Interviewer: How does a nanobody grip a surface where arginines and acidic side chains crowd around hydrophobic patches? That is the problem posed by this bacterial DUF2147 domain-containing protein.

Target: MIKNVLTLTLTLSAGLLSLAAHAQMSPVGLWRSIDDATQQPKAEIRITPKAGGGLSGVVERSLATTPSPEPNCTLCTDDRKGQPKIGMEIIRGGQQSDGKAVWEGGKILDPENGKNYSLRLTPIDGGKKLEVRGFIGAPLLGRTQTWIRVQ

Starting nanobody: EVQLVESGGGVVQPGGSLRLSCAASGFTLSSYEMYWYRQAAGIERELIASILRSGRTDYADSVKGRFTISRDNSENTMYLQMNSLRAEDTGLYYCVKRELTSSFDLRIPPPLHWGQGTLVTVSS

Predicted starting complex, target first:
């Protein structure tokens, strides 16, 4: 359990009407993915809890300035093969590690290459950003994106 | 223009401790994933620790619990605290900067910038 999620009690007493801070130490919310190399926005992904536990992350819209030449996941090899990338569930599963602001055990699909990666999600900067680490095997050998909270 | 200068290596007895430093110049250290690698004689370089832009760290099993990677952003310096040293920790230790990447594709390695290395010898 994260103890310092913006000290929500203080926010409620002073700023319930102000909407000044919606940050949470949780991956749940609407996120804007950013290409780390170019710093260009790519997509908005909504992460929600699933019944029975775990997370679901769905691409709600593209933010790319150039239309995708391939709107469907032709490289996917599972139930998502050939399906539209917009609207696709790309995050499946994951559980909060006891007493920590980190979610592990889930998977993230990259619809551009059709590969599923093991996923670690870490809310940072008071819940305003999300560290999204994809890996195969050990997280030490993975790759990271930083997503920006929209909602 | 990118430079990584390691220091702090030396000779230490088994069970001892050392702290390695990596002074970075030509870039802001906290904007990149940074690594420590090591290389023993006759062996390929081994990635042993990483620190992400967020400050989250990961370790190889061989050093987990004994080594701690950290950084001081005001000094643009990364550290490796090495405790409970063993003979098999002997080797050349490298500070490594990883260039940013545009994908999760693990088969396409990003360019790495290597320091010169600092020698750690664990012997009685």
């Amino acid at each position: 359990m994260i103890k310092n999620v913006l000290t929500l009690t203080l926010t409620l007493s002073a700023g319930l009407l102000s909407l000044a801070a919606h940050a949470q130490m949780s991956p749940v919310g609407l996120w804007r993915s950013i290409d780390d190399a170019t710093q260009q926005p790519k997509a908005e992904i909504r992460i929600t809890p699933k019944a029975g536990g775990g997370l679901s992350g769905v691409v709600e819209r593209s933010l790319a300035t150039t239309p995708s030449p391939e709107p469907n996941c032709t490289l996917c090899t599972d139930d998502r093969k050939g399906q539209p990338k917009i609207g696709m569930e790309i995050i499946r599963g994951g559980q909060q590690s006891d007493g920590k602001a980190v979610w592990e055990g889930g998977k993230i699909l990259d619809p551009e290459n059709g590969k599923n990666y093991s996923l670690r999600l870490t809310p940072i900067d008071g819940g305003k950003k999300l560290e999204v680490r994809g890996f195969i095997g050990a997280p030490l050998l993975g790759r990271t994106q930083t997503w920006i909270r929209v909602q | 223009e990118v430079q990584l200068v390691e220091s702090g290596g030396g000779v230490v007895q088994p069970g001892g401790s050392l702290r390695l430093s990596c002074a970075a110049s030509g870039f802001t250290l906290s904007s990149y994933e940074m690594y420590w690698y090591r290389q023993a004689a006759g062996i390929e370089r081994e990635l042993i620790a990483s620190i992400l832009r967020s400050g989250r760290t990961d370790y190889a099993d061989s050093v987990k619990g004994r080594f701690t990677i950290s950084r001081d952003n005001s000094e643009n310096t990364m550290y490796l605290q090495m405790n409970s040293l063993r003979a098999e920790d002997t080797g050349l230790y490298y500070c490594v900067k990883r260039e940013l990447t545009s994908s999760f594709d693990l088969r396409i390695p990003p360019p790495l910038h290597w320091g010169q290395g600092t020698l750690v010898t664990v012997s009685s």

Designer: It has to accommodate both charge and shape. Every structure and outcome here is a computed prediction, not a measurement. Numbering runs sequentially along each chain rather than following an antibody scheme.

Interviewer: The first round changes binder Leu52 to Val in CDR2 and Ser102 to Ala in CDR3. What happens?

Designer: Leu52 rests against target Glu131 and Arg133, while Ser102 grazes target Asp35. The variant ranks lower, with no reliable pose. Valine may be too short, but either change could be responsible.

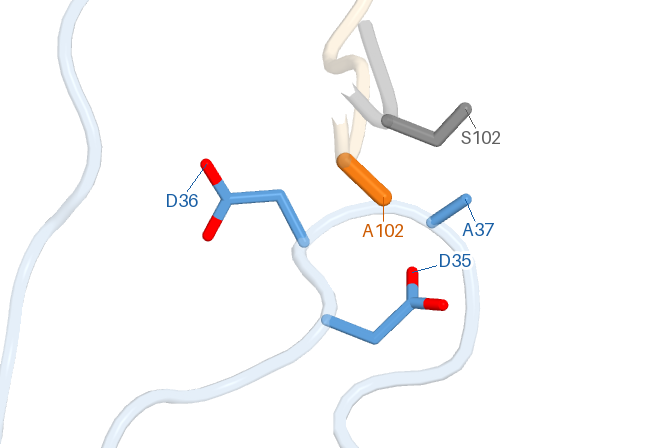
Ser102 to Ala near target Asp35 and Asp36, with the old side chain gray, the new one orange and target residues blue. Only one of the repeated predictions is pictured each time, with dashes for its possible hydrogen bonds; the text goes by what most predictions agree on, which may be fewer bonds.

Interviewer: Back on the starting design, what about Thr101 to Gly and Asp105 to Glu, in CDR3?

Designer: Thr101 brushes target Asp36 and Arg143; Asp105 brushes target Asn113, Tyr117 and Arg143. Computed binding goes down, and the placement becomes uncertain. Such light contacts don't explain the loss.

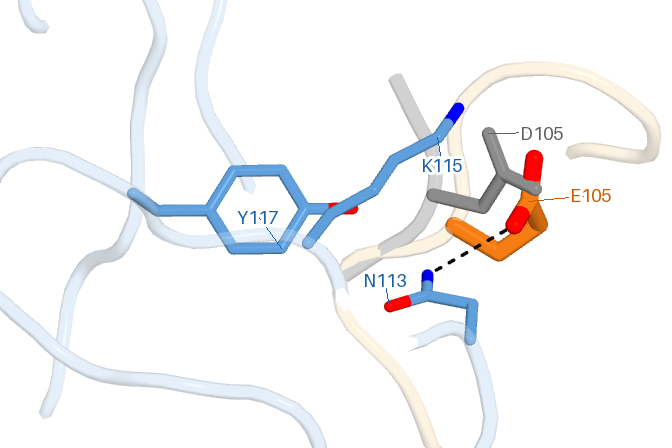
Asp105 to Glu beside target Asn113, Lys115 and Tyr117.

Interviewer: And Pro109 to Met with Pro110 to Gly?

Designer: Both CDR3 prolines meet target Arg143, Pro109 only faintly. This is a poorer predicted binder, without a settled pose. The prolines may hold the loop in shape.

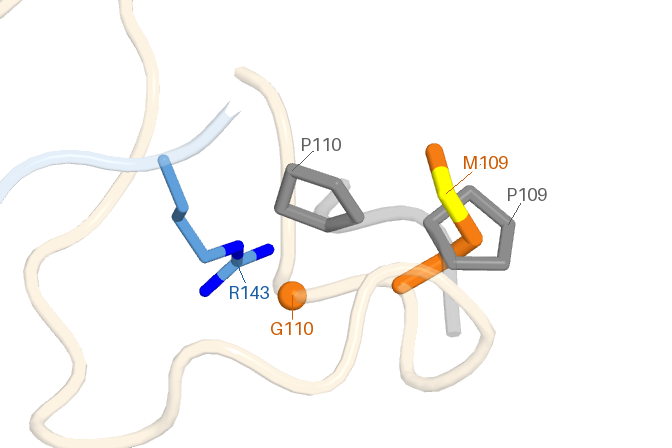
Pro109 to Met and Pro110 to Gly at target Arg143.

Interviewer: What of Arg56 to Trp in CDR2 and Leu106 to Val in CDR3?

Designer: Arg56 lies against target Arg120, positive beside positive. Leu106 touches target Tyr117, Ile136, Gly142 and Arg143. The pair ranks higher and becomes the working design. Trp56 covers target Lys100, Val102, Arg120 and Thr122, while Val106 keeps target Ile136 and hydrogen-bonds through its backbone to Arg143. Relieved repulsion and the new bond may both help.

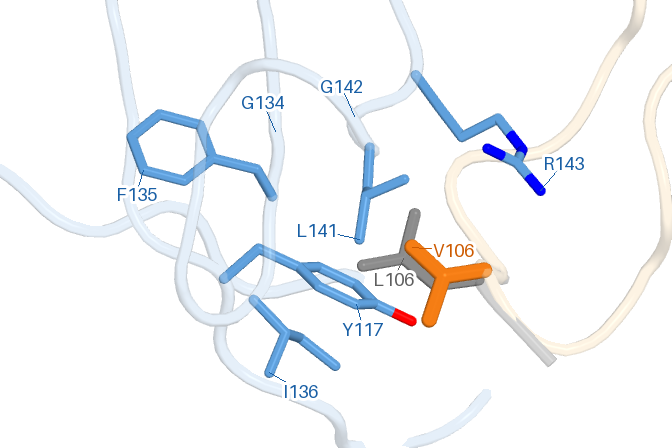
Leu106 to Val among target Tyr117, Ile136 and Arg143.

Interviewer: From there, Arg53 to Lys and Val106 to Ile?

Designer: Arg53, in CDR2, hydrogen-bonds to target Glu131 and Thr146, near Lys129; Val106 has the contacts just described. Computed binding is about level, so the working design stays. Lys53 keeps the bond to target Thr146, and Ile106 leans on target Ile136 and Arg143, suggesting that similar side chains are tolerated.

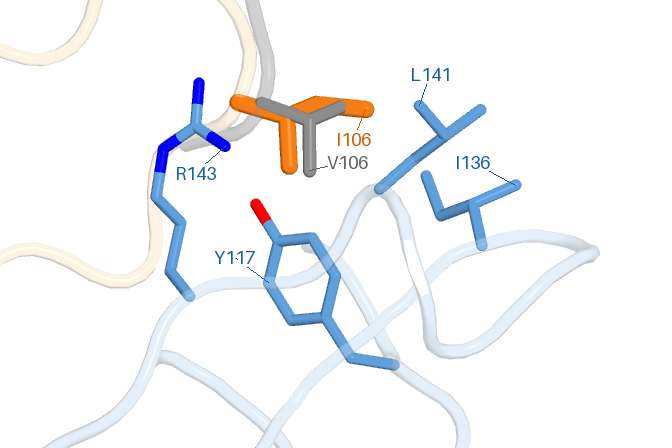
Val106 to Ile near target Ile136 and Arg143.

Interviewer: How about Leu52 to Tyr and Asp58 to Tyr, both in CDR2?

Designer: Leu52 contacts target Glu131 and Arg133. Asp58 forms a salt bridge with target Arg120 and touches Pro139 and Leu140. The variant ranks far lower and cannot be placed reliably. Tyrosine cannot supply that bridge, and the two rings may crowd the interface.

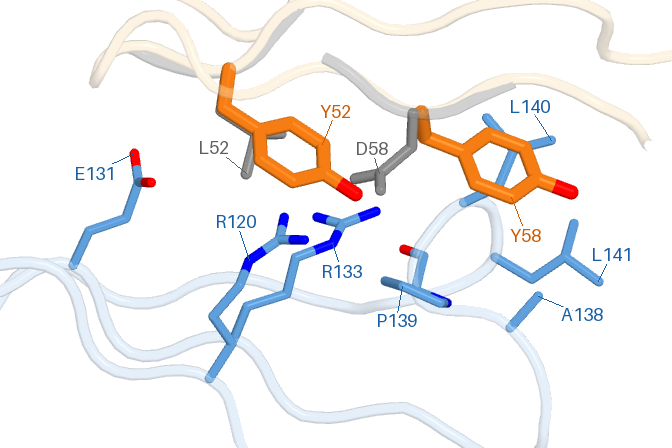
Leu52 to Tyr and Asp58 to Tyr, overlaid on the earlier pose, with target Arg120, Glu131 and Arg133.

Interviewer: And Asp58 to Gln with Phe104 to Leu?

Designer: Asp58 holds that bridge, while Phe104 in CDR3 nestles among target Ile108, Tyr117, Val132, Gly134, Arg143 and Gln145. Computed binding goes down. Gln58 keeps the packing but loses the bridge, and Leu104 meets target Thr144 but misses Tyr117, Val132 and Gly134. Either loss could matter.

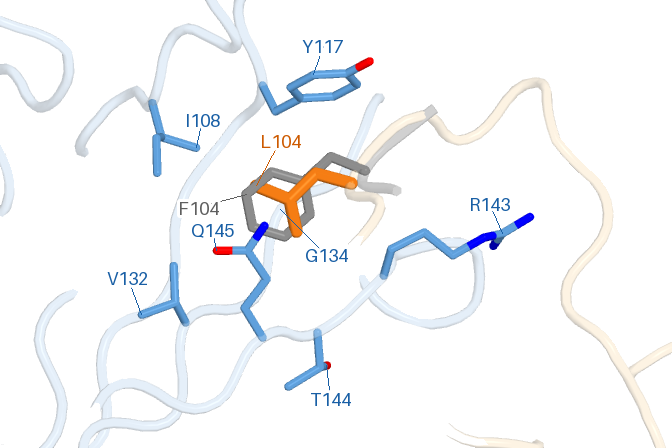
Phe104 to Leu among target Ile108, Tyr117 and Val132.

Interviewer: What comes of Ser102 to Asp and Ser103 to Tyr?

Designer: Ser102 hydrogen-bonds to target Asp35 in the working design, and Ser103 skims target Arg143. The result is a better predicted binder, and both changes carry forward. Asp102 forms a salt bridge with target Lys42 and backbone hydrogen bonds with Asp36 and Gln145, plausibly outweighing repulsion from target Asp35 and Asp36. Tyr103 makes little contact. Elsewhere, binder Arg53 gains target Ile124 and Asp125, and binder Thr101 bonds to the backbone of target Thr144.

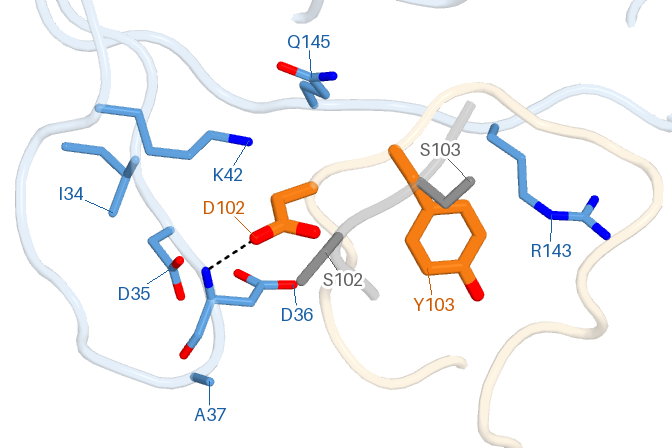
Ser102 to Asp and Ser103 to Tyr near target Asp36, Lys42 and Arg143.

Interviewer: Then Asp58 to Thr and Asp105 to Arg?

Designer: Asp58 pairs with target Arg120; Asp105 only grazes the target. Computed binding goes down sharply, leaving no dependable pose. Removing two acids and adding an arginine probably suits this arginine-rich surface badly.

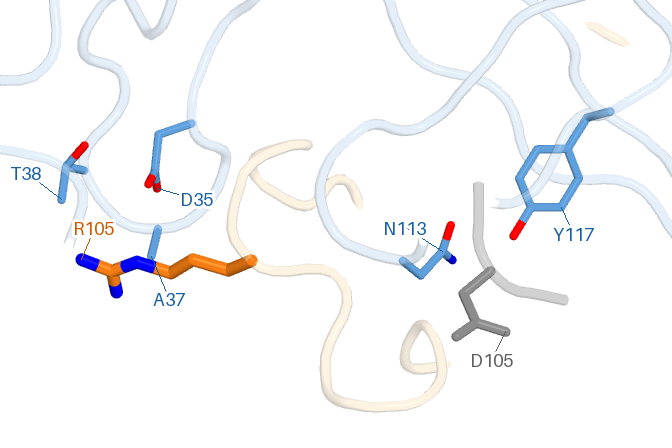
Asp105 to Arg, overlaid on the earlier pose, near target Asn113 and Tyr117.

Interviewer: What about Arg98 to Ser and Ile108 to Thr, in the binder's CDR3?

Designer: Arg98 bonds to the backbone of target Gly142 but sits close to target Arg133 and Arg143. Binder Ile108 uses its backbone to bond to that Arg143. This round ranks lower. Ser98 has no lasting contact, Thr108 loses the bond, and binder Arg53 and Asp102 shed contacts, so the loop may have shifted.

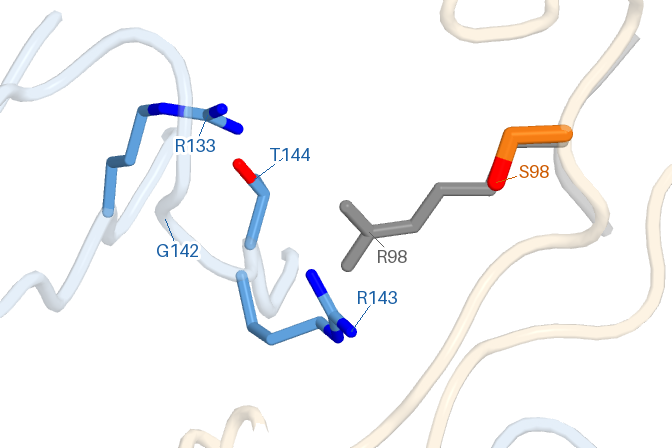
Arg98 to Ser beside target Arg133, Gly142 and Arg143.

Interviewer: And Thr101 to Ser with Asp102 to Ser?

Designer: Thr101 bonds to target Thr144, and Asp102 to target Asp36, Lys42 and Gln145. That gives a far poorer predicted binder. Both serines merely brush the target. Since binder Tyr103 remains, it seems unable to sustain the earlier gain alone.

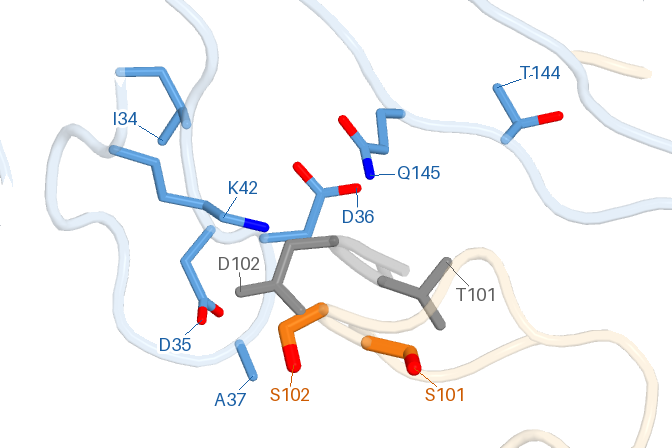
Thr101 to Ser and Asp102 to Ser near target Asp36, Lys42 and Thr144.

Interviewer: How do Glu33 to Gln, in CDR1, and Phe104 to Leu fare?

Designer: Glu33 makes a salt bridge with target Arg133 and a hydrogen bond with Thr144; Phe104 fills its hydrophobic patch. The variant ranks far lower, with no clear placement. Leu104 now appears in two losses, though each also removes a salt bridge.

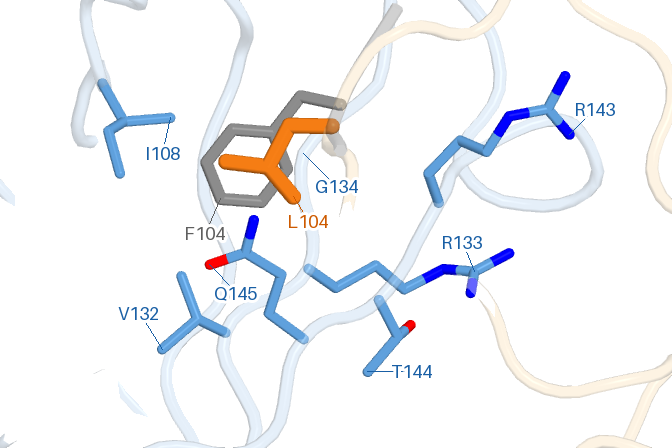
Phe104 to Leu near target Ile108, Val132 and Gln145.

Interviewer: What about Trp56 to Glu and Asp105 to Met?

Designer: Trp56 lies across target Lys100, Val102 and Arg120, while Asp105 still touches lightly. Computed binding goes down steeply, and no trustworthy pose emerges. The contacts leave this unexplained, although every round replacing Asp105 so far ranks lower.

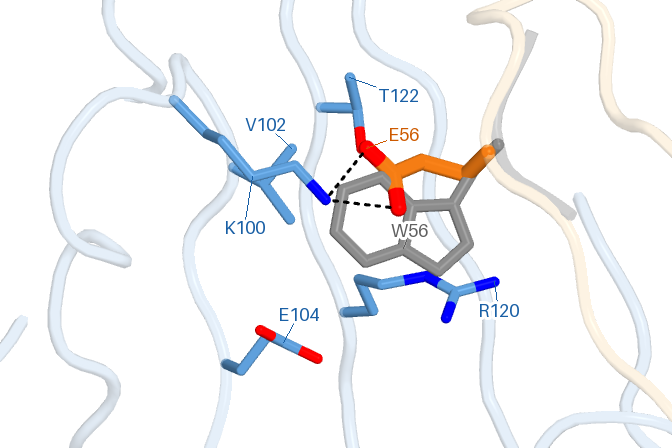
Trp56 to Glu near target Lys100, Glu104 and Arg120.

Interviewer: And Asp102 to Lys with Val106 to Tyr?

Designer: Asp102 pairs with target Lys42, and the backbone of Val106 bonds to target Arg143. This is a much poorer predicted binder. Both bonds vanish, although Tyr106 reaches target Tyr117, Gly134 and Arg143. Reversing the charge beside target Lys42 is a likely contributor.

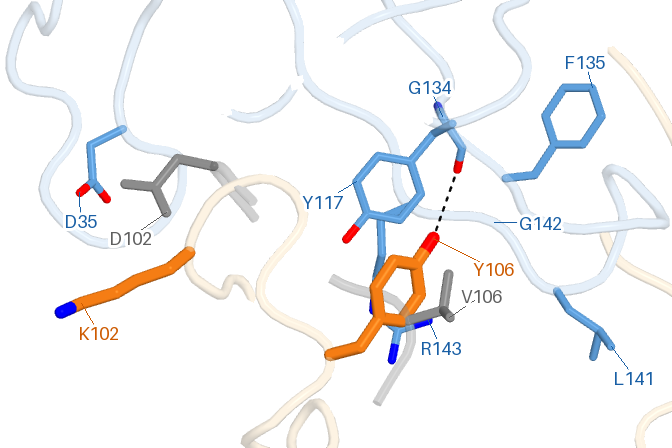
Asp102 to Lys and Val106 to Tyr with target Asp35, Tyr117 and Arg143.

Interviewer: What of Trp56 to Ser and Arg98 to Gln?

Designer: Trp56 covers target Lys100, Val102 and Arg120; Arg98 bonds to target Gly142 amid positive charges. Computed binding goes up, making this the working design. Ser56 hydrogen-bonds to target Arg120, while Gln98 has no persistent contact. Less repulsion may help; if so, the earlier loss with Ser98 may owe more to the accompanying Thr108.

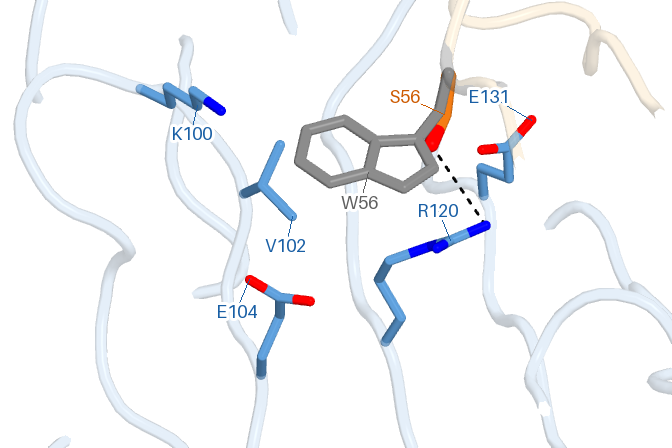
Trp56 to Ser near target Lys100, Val102 and Arg120.

Interviewer: Which design ranks highest overall?

Designer: That one, a far better predicted binder than the start. It carries Arg56 to Ser, Arg98 to Gln, Ser102 to Asp, Ser103 to Tyr and Leu106 to Val.

Its sequence: EVQLVESGGGVVQPGGSLRLSCAASGFTLSSYEMYWYRQAAGIERELIASILRSGSTDYADSVKGRFTISRDNSENTMYLQMNSLRAEDTGLYYCVKQELTDYFDVRIPPPLHWGQGTLVTVSS

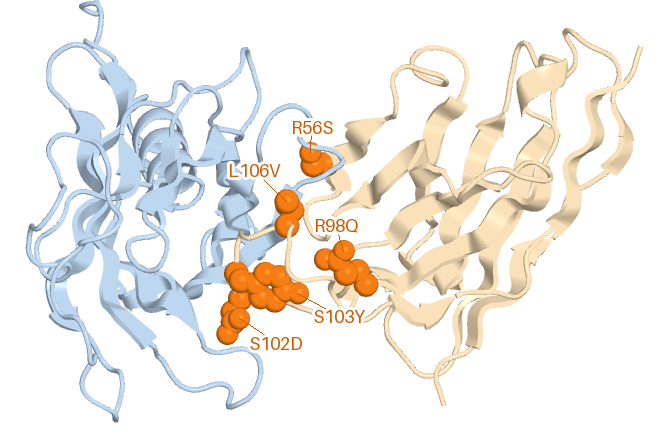
The whole final complex, with the target pale blue, the binder pale orange and side chains that differ from the start as orange spheres.

Interviewer: So what does this target want from a binder?

Designer: The predictions favor acids facing its positive residues: binder Glu33, Asp58 and Asp102 opposite target Arg133, Arg120 and Lys42, respectively. They favor an aromatic Phe104 in the hydrophobic patch, a medium-sized Leu52, and a CDR3 that holds target Arg143 through Pro110 and the backbones of binder Val106 and Ile108. Neutral side chains appear to suit binder positions 56 and 98, with serine and glutamine the highest-ranked combination.

Because the changes come in pairs, individual credit remains an inference. Still, the predictions argue against removing those salt bridges, placing positive charges beside the target's own, loosening the proline pair, or assuming that a lightly touching residue such as binder Asp105 is free to change.